Researcher: The target is the surface-adhesin protein E-like domain-containing protein from Neisseria animalis, and the binder is a nanobody.
Target sequence: MLSGKPAAPRGDWIQATDGTYVKKSSVYLLKNGRRTAQLMKVYGHSKMYDNNGATYRYAVFETEFDCLSWNRQRKLDATALSAPEYTAENIVGKLPFSKEWDSYREGSIGDYQWRAVCRL
Starting nanobody sequence: QVQLQESGGGLVQAGGSLRLSCAASGSTFNINIWGWYRQAPGKEREFVAGISWRGYTGYADSVKGRFTISRDNAKNTVYLQMNSLKPEDTAVYYCAVDKLVRYPSGTPVPILYDYWGQGTQVTVSS

A model of the two together, with the target as the first chain:
Amino acid sequence: MLSGKPAAPRGDWIQATDGTYVKKSSVYLLKNGRRTAQLMKVYGHSKMYDNNGATYRYAVFETEFDCLSWNRQRKLDATALSAPEYTAENIVGKLPFSKEWDSYREGSIGDYQWRAVCRL
Amino acid sequence: QVQLQESGGGLVQAGGSLRLSCAASGSTFNINIWGWYRQAPGKEREFVAGISWRGYTGYADSVKGRFTISRDNAKNTVYLQMNSLKPEDTAVYYCAVDKLVRYPSGTPVPILYDYWGQGTQVTVSS
Repeated sequence: MLSGKPAAPRGDWIQATDGTYVKKSSVYLLKNGRRTAQLMKVYGHSKMYDNNGATYRYAVFETEFDCLSWNRQRKLDATALSAPEYTAENIVGKLPFSKEWDSYREGSIGDYQWRAVCRL
Repeated sequence: QVQLQESGGGLVQAGGSLRLSCAASGSTFNINIWGWYRQAPGKEREFVAGISWRGYTGYADSVKGRFTISRDNAKNTVYLQMNSLKPEDTAVYYCAVDKLVRYPSGTPVPILYDYWGQGTQVTVSS
């Protein structure tokens, strides 16, 4: 009966662009100018998980950024969530992802994410 | 590009049945999930039912046992059989697909793109 708008993530999440957030406390400096961070996507509607028919509205990505190179990043993990808190109760399942490096154009979603992570 | 065309909506009395159809055309080879959503006036668009390319199905709690999603791969069409309809089911019903795409390197990557139909009105009278 009731449908509600998805809650934005709370705490130290900063909005990188519409529906996409970076967790400030998750930013970790690696060697060679690399950083990792947790990113969240908040979907405008529920999505079906393709392995079991459950639904999710959030995804969290562990992402690595190359802060010394041209706007490069790659995913290290991807998890579907039914609510924004990363707890066992909210985990719907793993999402497929590629660990290949990608480059992003100025002004793109990836560029805003890179700026939010690499300029902290 | 994927184009989606819904059909089968209309006016029906409570307790009745309707079957919605959604035909897909264009680049359909990498559709991951077919979904039906609905939106009543003043409400958020909500998930109703989905079917994956592997055949898994999912339903909103409010429609379980009454609605059935099915797929005809030969016609690139999904159906929503809606039985025991209630006035609360009154809404515009939208077909949507979610595609997997590949990175330029050829790696199959879930860059999930949502494509939507224009919607079909279902009205359930008491």
Both chains are numbered sequentially from their first residue. Nothing here has been tested at the bench: the structures, and every effect on binding, are a model's predictions. The first variant is R54K, in CDR2. What does Arg54 do before the change?

Modeller: Arg54 has no steady contact with the target in the starting design. With lysine there, predicted affinity stays about the same, so the starting design remains the running best. Lys54 finds no steady partner either. The swap keeps the positive charge, and with nothing nearby to feel the difference, a neutral result is unsurprising.

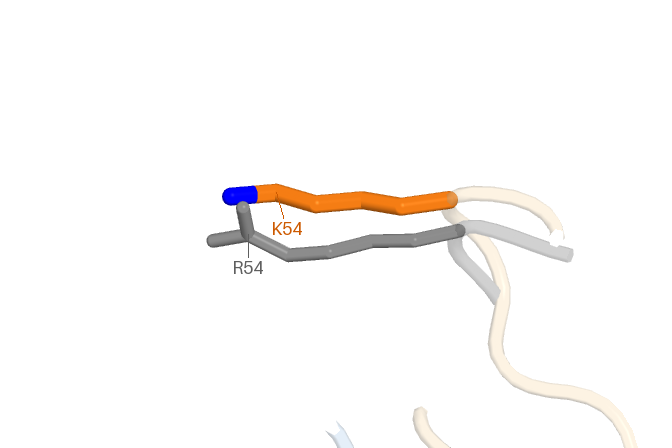
R54K in close-up, with the old side chain in gray and the new one in orange; target residues would be blue, but none is close enough to be drawn. These views use one predicted model apiece and draw its polar contacts as dashes; some don't hold up in repeat predictions, and the text doesn't count them.

Researcher: Next is G50S, also in CDR2. It is about the smallest side chain one could add to a glycine. What is Gly50 near?

Modeller: It sits by the target's Met48, with only a slight contact. Predicted affinity falls sharply, and the mutation is not carried forward. The model no longer settles on a reliable placement for the nanobody, so there are no new contacts to read. Since this is a single change, the loss belongs to it. Probably even serine's small bulk is too much at this spot.

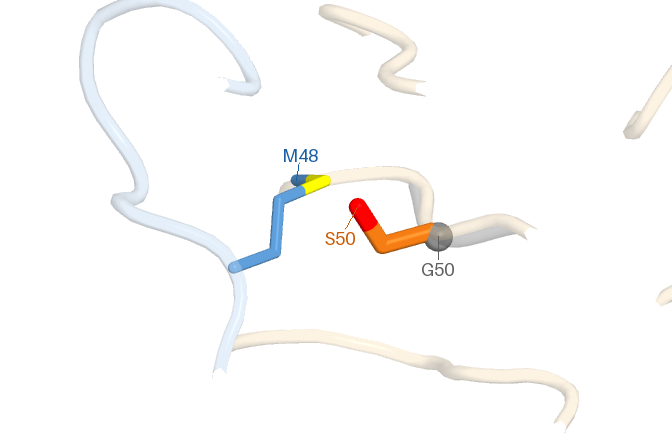
G50S laid onto the earlier design's pose, beside the target's Met48.

Researcher: Now two CDR2 mutations together, Y56Q and G58I. Tyr56 packs against the target's Asn51, and Gly58 lightly touches the target's Met48 and Gly53. Does a polar side chain at 56 suit that asparagine?

Modeller: The pair can't answer that cleanly. Predicted affinity drops a long way and the running best is unchanged. Neither new residue has a trustworthy position. One possible reason is that isoleucine puts a bulky, branched side chain where glycine had none, but the two effects aren't separated.

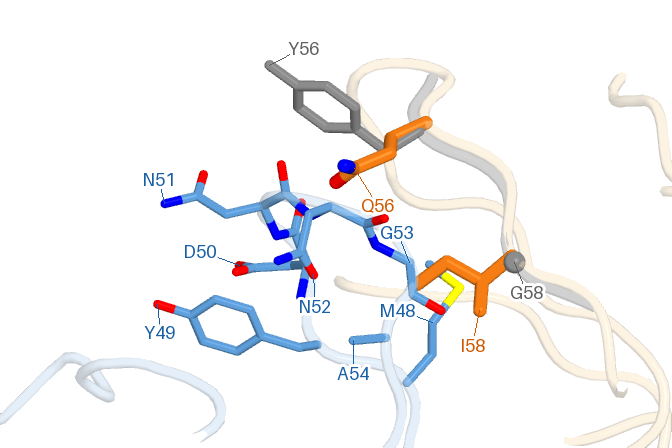
Y56Q and G58I laid onto the earlier design's pose, near target residues Met48 to Ala54.

Researcher: Take Y56R with two CDR3 mutations, D98T and L112F. Tyr56 still has its packing on the target's Asn51. What do the other two contribute beforehand?

Modeller: The binder's Asp98 forms a salt bridge with the target's Lys47, while Leu112 makes slight contacts with the target's Tyr43, Lys47 and Tyr56. The variant loses predicted affinity, though less drastically than the last two, and is dropped. Arg56 does well on paper: it packs on the target's Asn51 and hydrogen-bonds to that residue's backbone. Thr98, however, only grazes Lys47, and Phe112 only grazes the target's Pro96. The likeliest cost is the lost salt bridge, as threonine has no charge to offer a lysine.

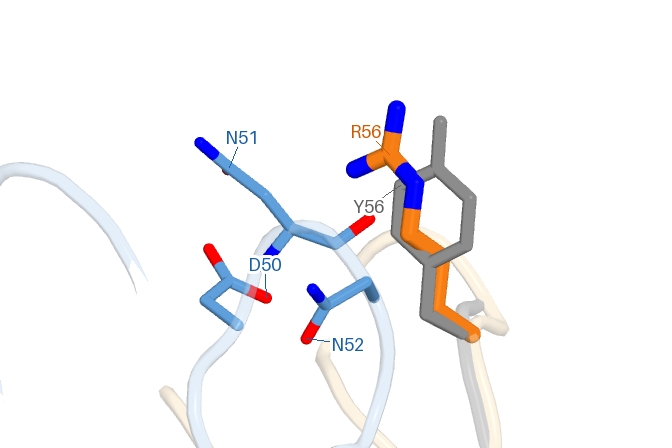
Y56R in close-up, with the target's Asp50, Asn51 and Asn52.

Researcher: Another pair: G50V in CDR2 and Y103F in CDR3. Tyr103 packs on the target's Asp102 and hydrogen-bonds to it. Phenylalanine keeps the ring and loses the hydroxyl.

Modeller: Gly50 again has just its light contact with the target's Met48. Predicted affinity falls heavily, and the running best stands. No dependable pose emerges. Valine is larger than the serine that already failed alone at position 50, so added bulk there may well explain much of this; what Y103F costs by itself remains unknown.

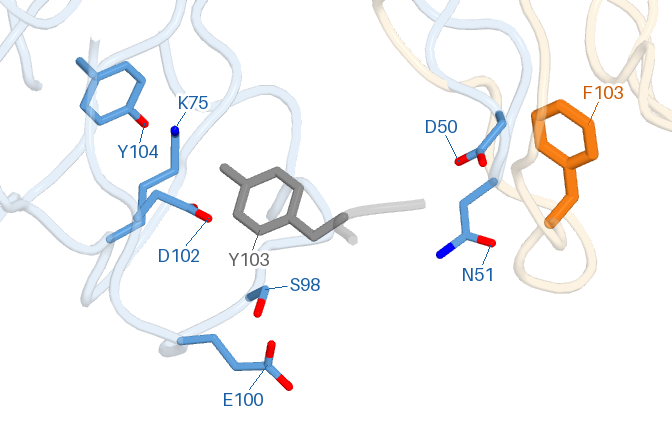
Y103F laid onto the earlier design's pose, with the target's Ser98, Glu100 and Asp102 among the residues drawn.

Researcher: What about aromatic residues at the same stretch, G50W with I51Y? Both positions only brush the target's Met48 in the running best.

Modeller: Light contact doesn't mean spare room. This variant is also predicted to bind far more weakly, and it is set aside. The model gives no reliable position for either aromatic side chain. Tryptophan is the largest replacement possible for a glycine, so crowding is again the plain inference, with I51Y's share unresolved.

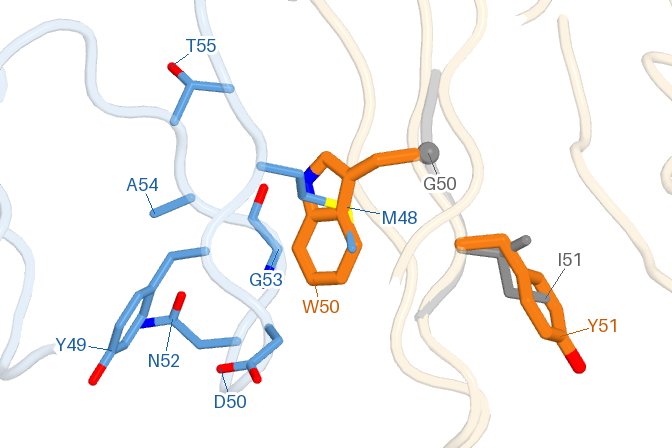
G50W and I51Y laid onto the earlier design's pose, near the target's Met48, Asp50 and Gly53.

Researcher: Then S52H and Y56L, both in CDR2. Ser52 packs on the target's Asp50, and Tyr56 on the target's Asn51. Could a histidine pair with that aspartate?

Modeller: No such pairing can be seen, because the placement itself becomes unreliable. There is a steep fall in predicted affinity, and neither mutation is kept. Histidine is much bulkier than serine, and leucine swaps a side chain with a polar group for a purely greasy one beside an asparagine. Either could hurt; the variant doesn't say which does.

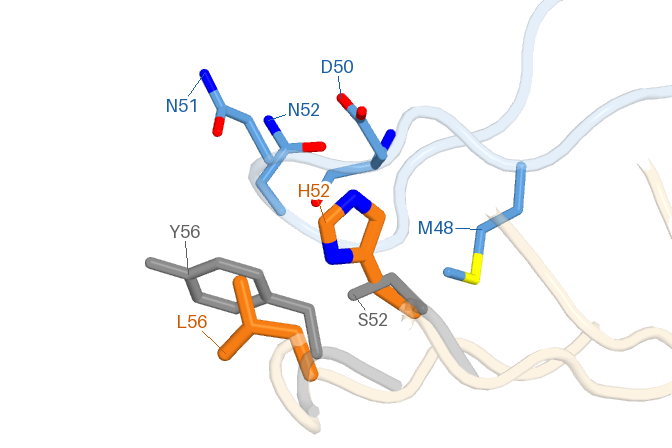
S52H and Y56L laid onto the earlier design's pose, with the target's Met48, Asp50, Asn51 and Asn52.

Researcher: Three mutations now: N32D in CDR1, G58R in CDR2 and D114E in CDR3. Asn32 lightly touches the target's Asp50, and Gly58 the target's Met48 and Gly53. Asp114 seems the most engaged.

Modeller: It is: Asp114 hydrogen-bonds to the target's His45 and forms a salt bridge with the target's Lys47. The combination sends predicted affinity sharply down, leaving the running best as it was. The contacts can't be read with any confidence. N32D does place a negative charge near the target's Asp50, where like charges should repel, but the result can't be pinned on one mutation.

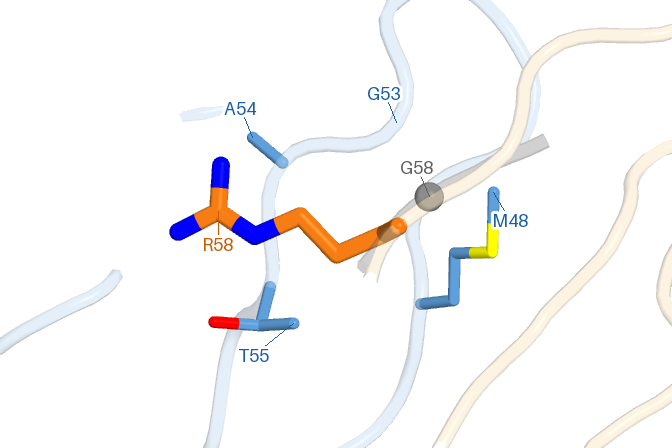
G58R in close-up, near the target's Met48, Gly53, Ala54 and Thr55.

Researcher: G50V and S52H return, now joined by S105H in CDR3. Ser105 hydrogen-bonds to the target's Glu100. The other two start from a slight touch on the target's Met48 and packing on the target's Asp50.

Modeller: Predicted affinity again collapses, and the variant is rejected. Once more the binder has no settled position. All three replacements are larger than the residues they replace, which fits crowding, especially at position 50. Whether histidine could serve at 105 isn't tested by this set.

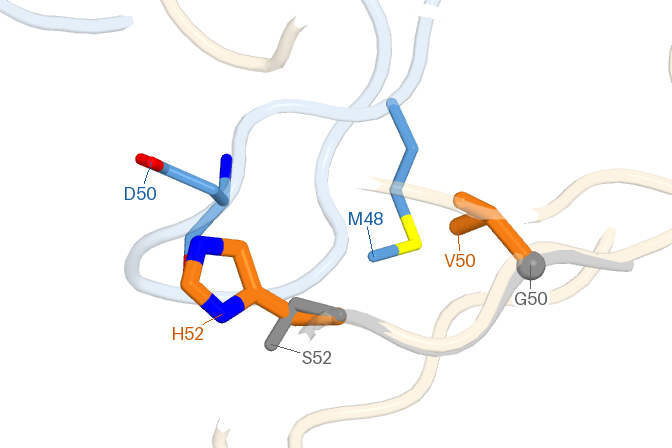
S52H and G50V laid onto the earlier design's pose, beside the target's Met48 and Asp50.

Researcher: Y56M with D98Y. That removes the packing of Tyr56 on the target's Asn51, and the salt bridge from the binder's Asp98 to the target's Lys47.

Modeller: The variant falls in predicted affinity, by a clear but not extreme margin, and the running best holds. Neither replacement can be placed with confidence. As with D98T, the negative charge facing Lys47 is gone, which probably matters, though the change at 56 came along both times.

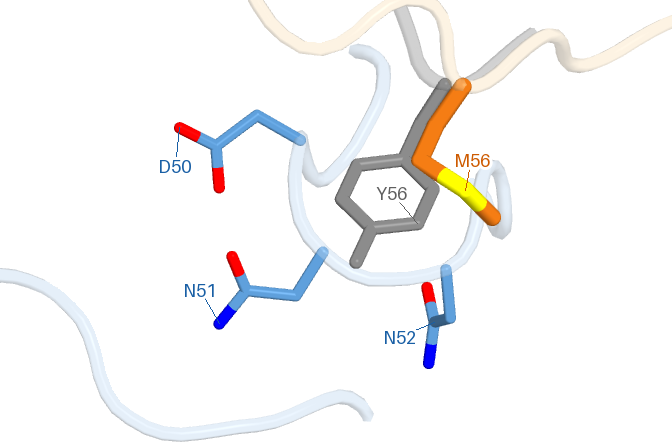
Y56M in close-up, with the target's Asp50, Asn51 and Asn52.

Researcher: A single CDR3 mutation, P110F. Pro110 packs on the target's Pro96. Does a large aromatic find more to hold?

Modeller: Predicted affinity is about level, so the mutation isn't adopted. Phe110 gives up Pro96 for slight contacts with the target's Phe97 and Ser98, while Thr107 of the binder gains packing on the target's Glu100. Those shifts may roughly cancel out.

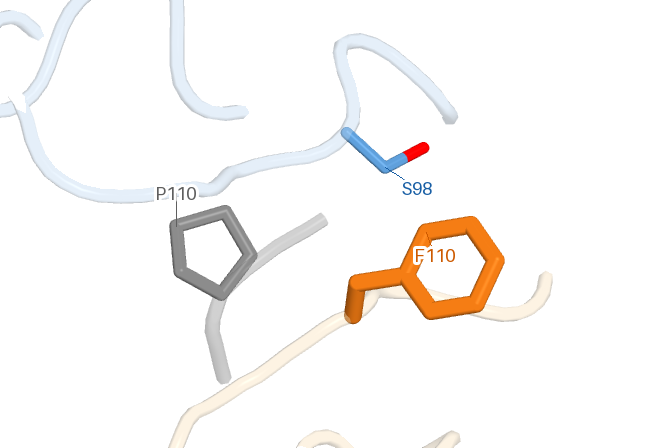
P110F, with the old binder laid onto the new pose, near the target's Ser98.

Researcher: Y56A alone, then. It cuts Tyr56, which packs on the target's Asn51, down to a methyl group.

Modeller: Predicted affinity rises, and Y56A becomes part of the running best. Ala56 still packs on the target's Asn51 and adds Asn52. Its neighbours gain too: Trp53 hydrogen-bonds to the target's Asp50, and Arg54, previously idle, packs on Asp50 and forms a salt bridge with it. The smaller side chain may leave CDR2 room to sit closer to this loop.

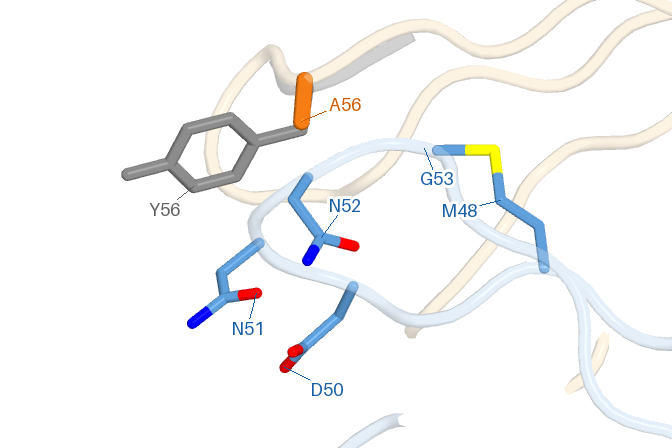
Y56A in close-up, with the target's Asp50, Asn51 and Asn52 among the residues drawn.

Researcher: With Ala56 in place, R54K comes back, paired with P110L. Arg54 now has its salt bridge with the target's Asp50 and packs on Asp50 and Asn51. Pro110 has only a slight contact with the target's Ser98.

Modeller: The pair raises predicted affinity, and both mutations join the running best. Lys54 keeps the packing and the salt bridge, and adds a hydrogen bond to the target's Asn51. Leu110 lightly touches the target's Phe97 and Ser98. A positive charge clearly suits Asp50, but arginine already supplied one; the extra hydrogen bond may help, and the share owed to P110L is unknown.

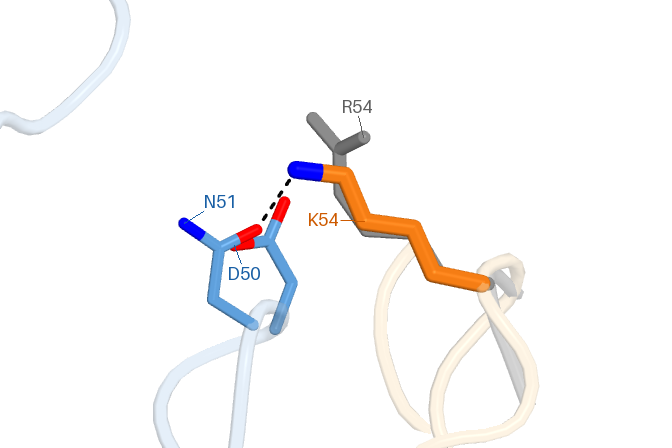
R54K in close-up on the improved design, with the target's Asp50 and Asn51.

Researcher: Three more: I51F in CDR2, with P108D and D114Y in CDR3. Ile51 slightly touches the target's Met48, Pro108 has no steady contact, and Asp114 still holds the target's His45 and Lys47.

Modeller: Predicted affinity plunges, and none of the three is retained. There are gains: the backbone of Asp108 hydrogen-bonds to the target's Ser98, and Tyr114 packs on His45 and hydrogen-bonds to Lys47. Phe51 changes little. But the salt bridges to Lys47 from the binder's Asp98 and Asp114 both disappear, as does Tyr37's hydrogen bond to the backbone of the target's Ser46. Losing both negative partners of one lysine is the most likely cost.

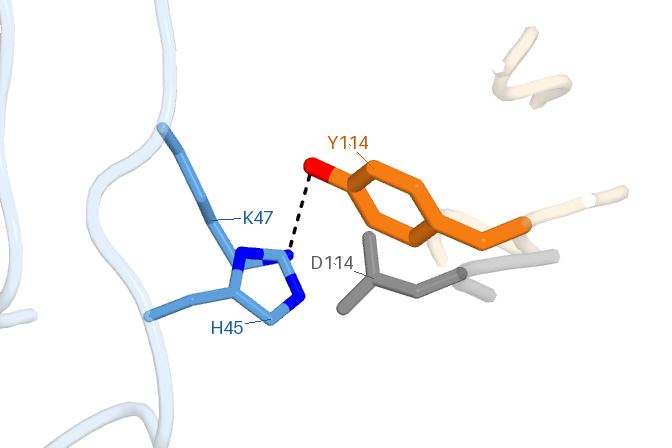
D114Y in close-up, with the target's His45 and Lys47.

Researcher: F29D in CDR1, with P108L and L112D in CDR3. Phe29 and Pro108 have no steady contact, and Leu112 packs on the target's Pro96. Isn't it risky to swap that leucine for a charge?

Modeller: Here predicted affinity rises, and all three enter the running best. Asp112 forms a salt bridge with the target's Lys41, and opposite charges are a sensible explanation for at least part of the gain. Leu108 lightly touches the target's Pro96 and Phe97, while Asp29 touches nothing steadily. The whole pose also shifts, and Tyr103 now packs on the target's Ser98 and Glu100 and hydrogen-bonds to Asp102, so no single mutation can take the credit.

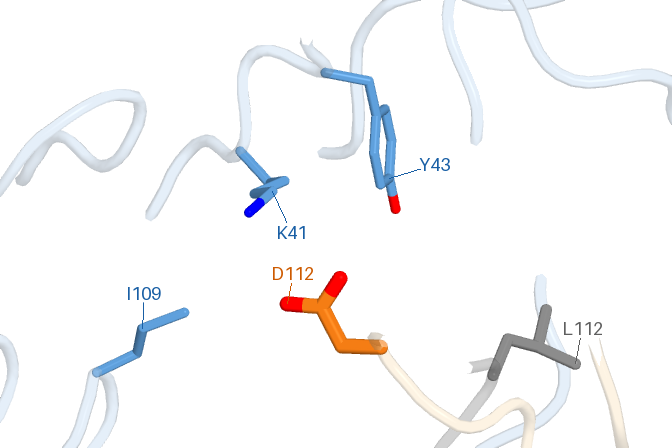
L112D, with the old binder laid onto the new pose, near the target's Lys41, Tyr43 and Ile109.

Researcher: I33M in CDR1, with L108V and D112S in CDR3. Ile33 packs on the target's Met48 and Asp50, Leu108 grazes Pro96 and Phe97, and Asp112 has its new salt bridge with Lys41.

Modeller: Predicted affinity falls steeply, so the running best is kept. Met33 and Val108 touch the same target residues as before. Ser112 hydrogen-bonds to the target's Lys47, but it has no charge with which to replace the salt bridge to Lys41. Lys54 also loses its contacts with Asp50 and Asn51, which these mutations don't obviously explain.

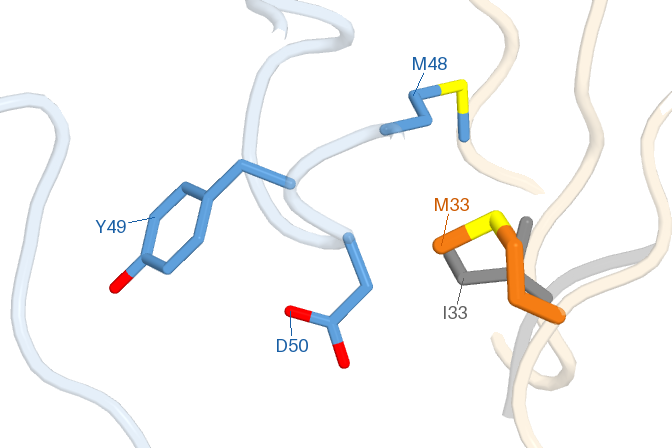
I33M in close-up, with the target's Met48, Tyr49 and Asp50.

Researcher: Which design comes out best overall?

Modeller: The one carrying F29D, R54K, Y56A, P108L, P110L and L112D, whose predicted affinity is far above the starting design's.
Final nanobody sequence: QVQLQESGGGLVQAGGSLRLSCAASGSTDNINIWGWYRQAPGKEREFVAGISWKGATGYADSVKGRFTISRDNAKNTVYLQMNSLKPEDTAVYYCAVDKLVRYPSGTLVLIDYDYWGQGTQVTVSS

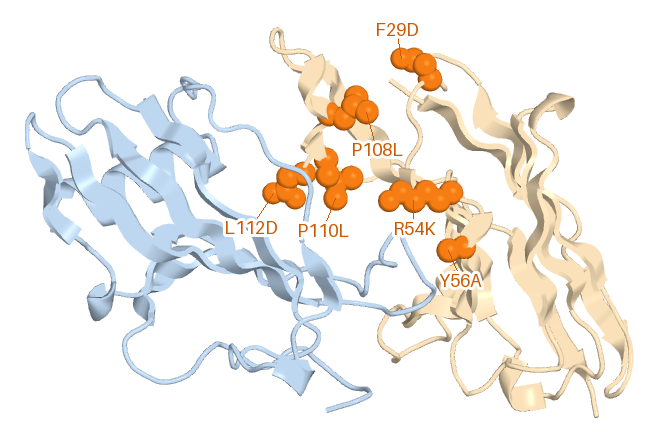
The whole final complex, with the target in pale blue, the binder in pale orange, and the side chains that differ from the start as orange spheres.

Researcher: So what does this target want from a binder?

Modeller: The predictions favor matching charges around a compact CDR2. The target's Lys47 wants acids: Asp98 and Asp114 both serve it, and every variant that altered either one lost predicted affinity, though always alongside other mutations. Lys41 offers a similar opening, met by an aspartate at 112. The target's Asp50 wants a positive side chain at 54; lysine and arginine both make the salt bridge once position 56 is small.

In CDR2, keep Gly50: serine alone was very costly, and the larger replacements failed in combinations. Alanine at 56 is the best-supported change, because it was tested alone, while glutamine, arginine, leucine and methionine all appeared in losing combinations. Keep Ser52 small and leave Gly58 alone, with less certainty, since neither was tested singly.

Ile33 packs on Met48 and Asp50 and is worth keeping, though its one replacement was also tested in company. In CDR3, Tyr103 and Ser105 supply polar contacts to Asp102 and Glu100, and Thr107 and Val109 pack around Ser98. Leucines at 108 and 110 are compatible with that surface, but their own value is unproven. Above all, avoid bulk at position 50, and avoid removing the acids that face the target's lysines.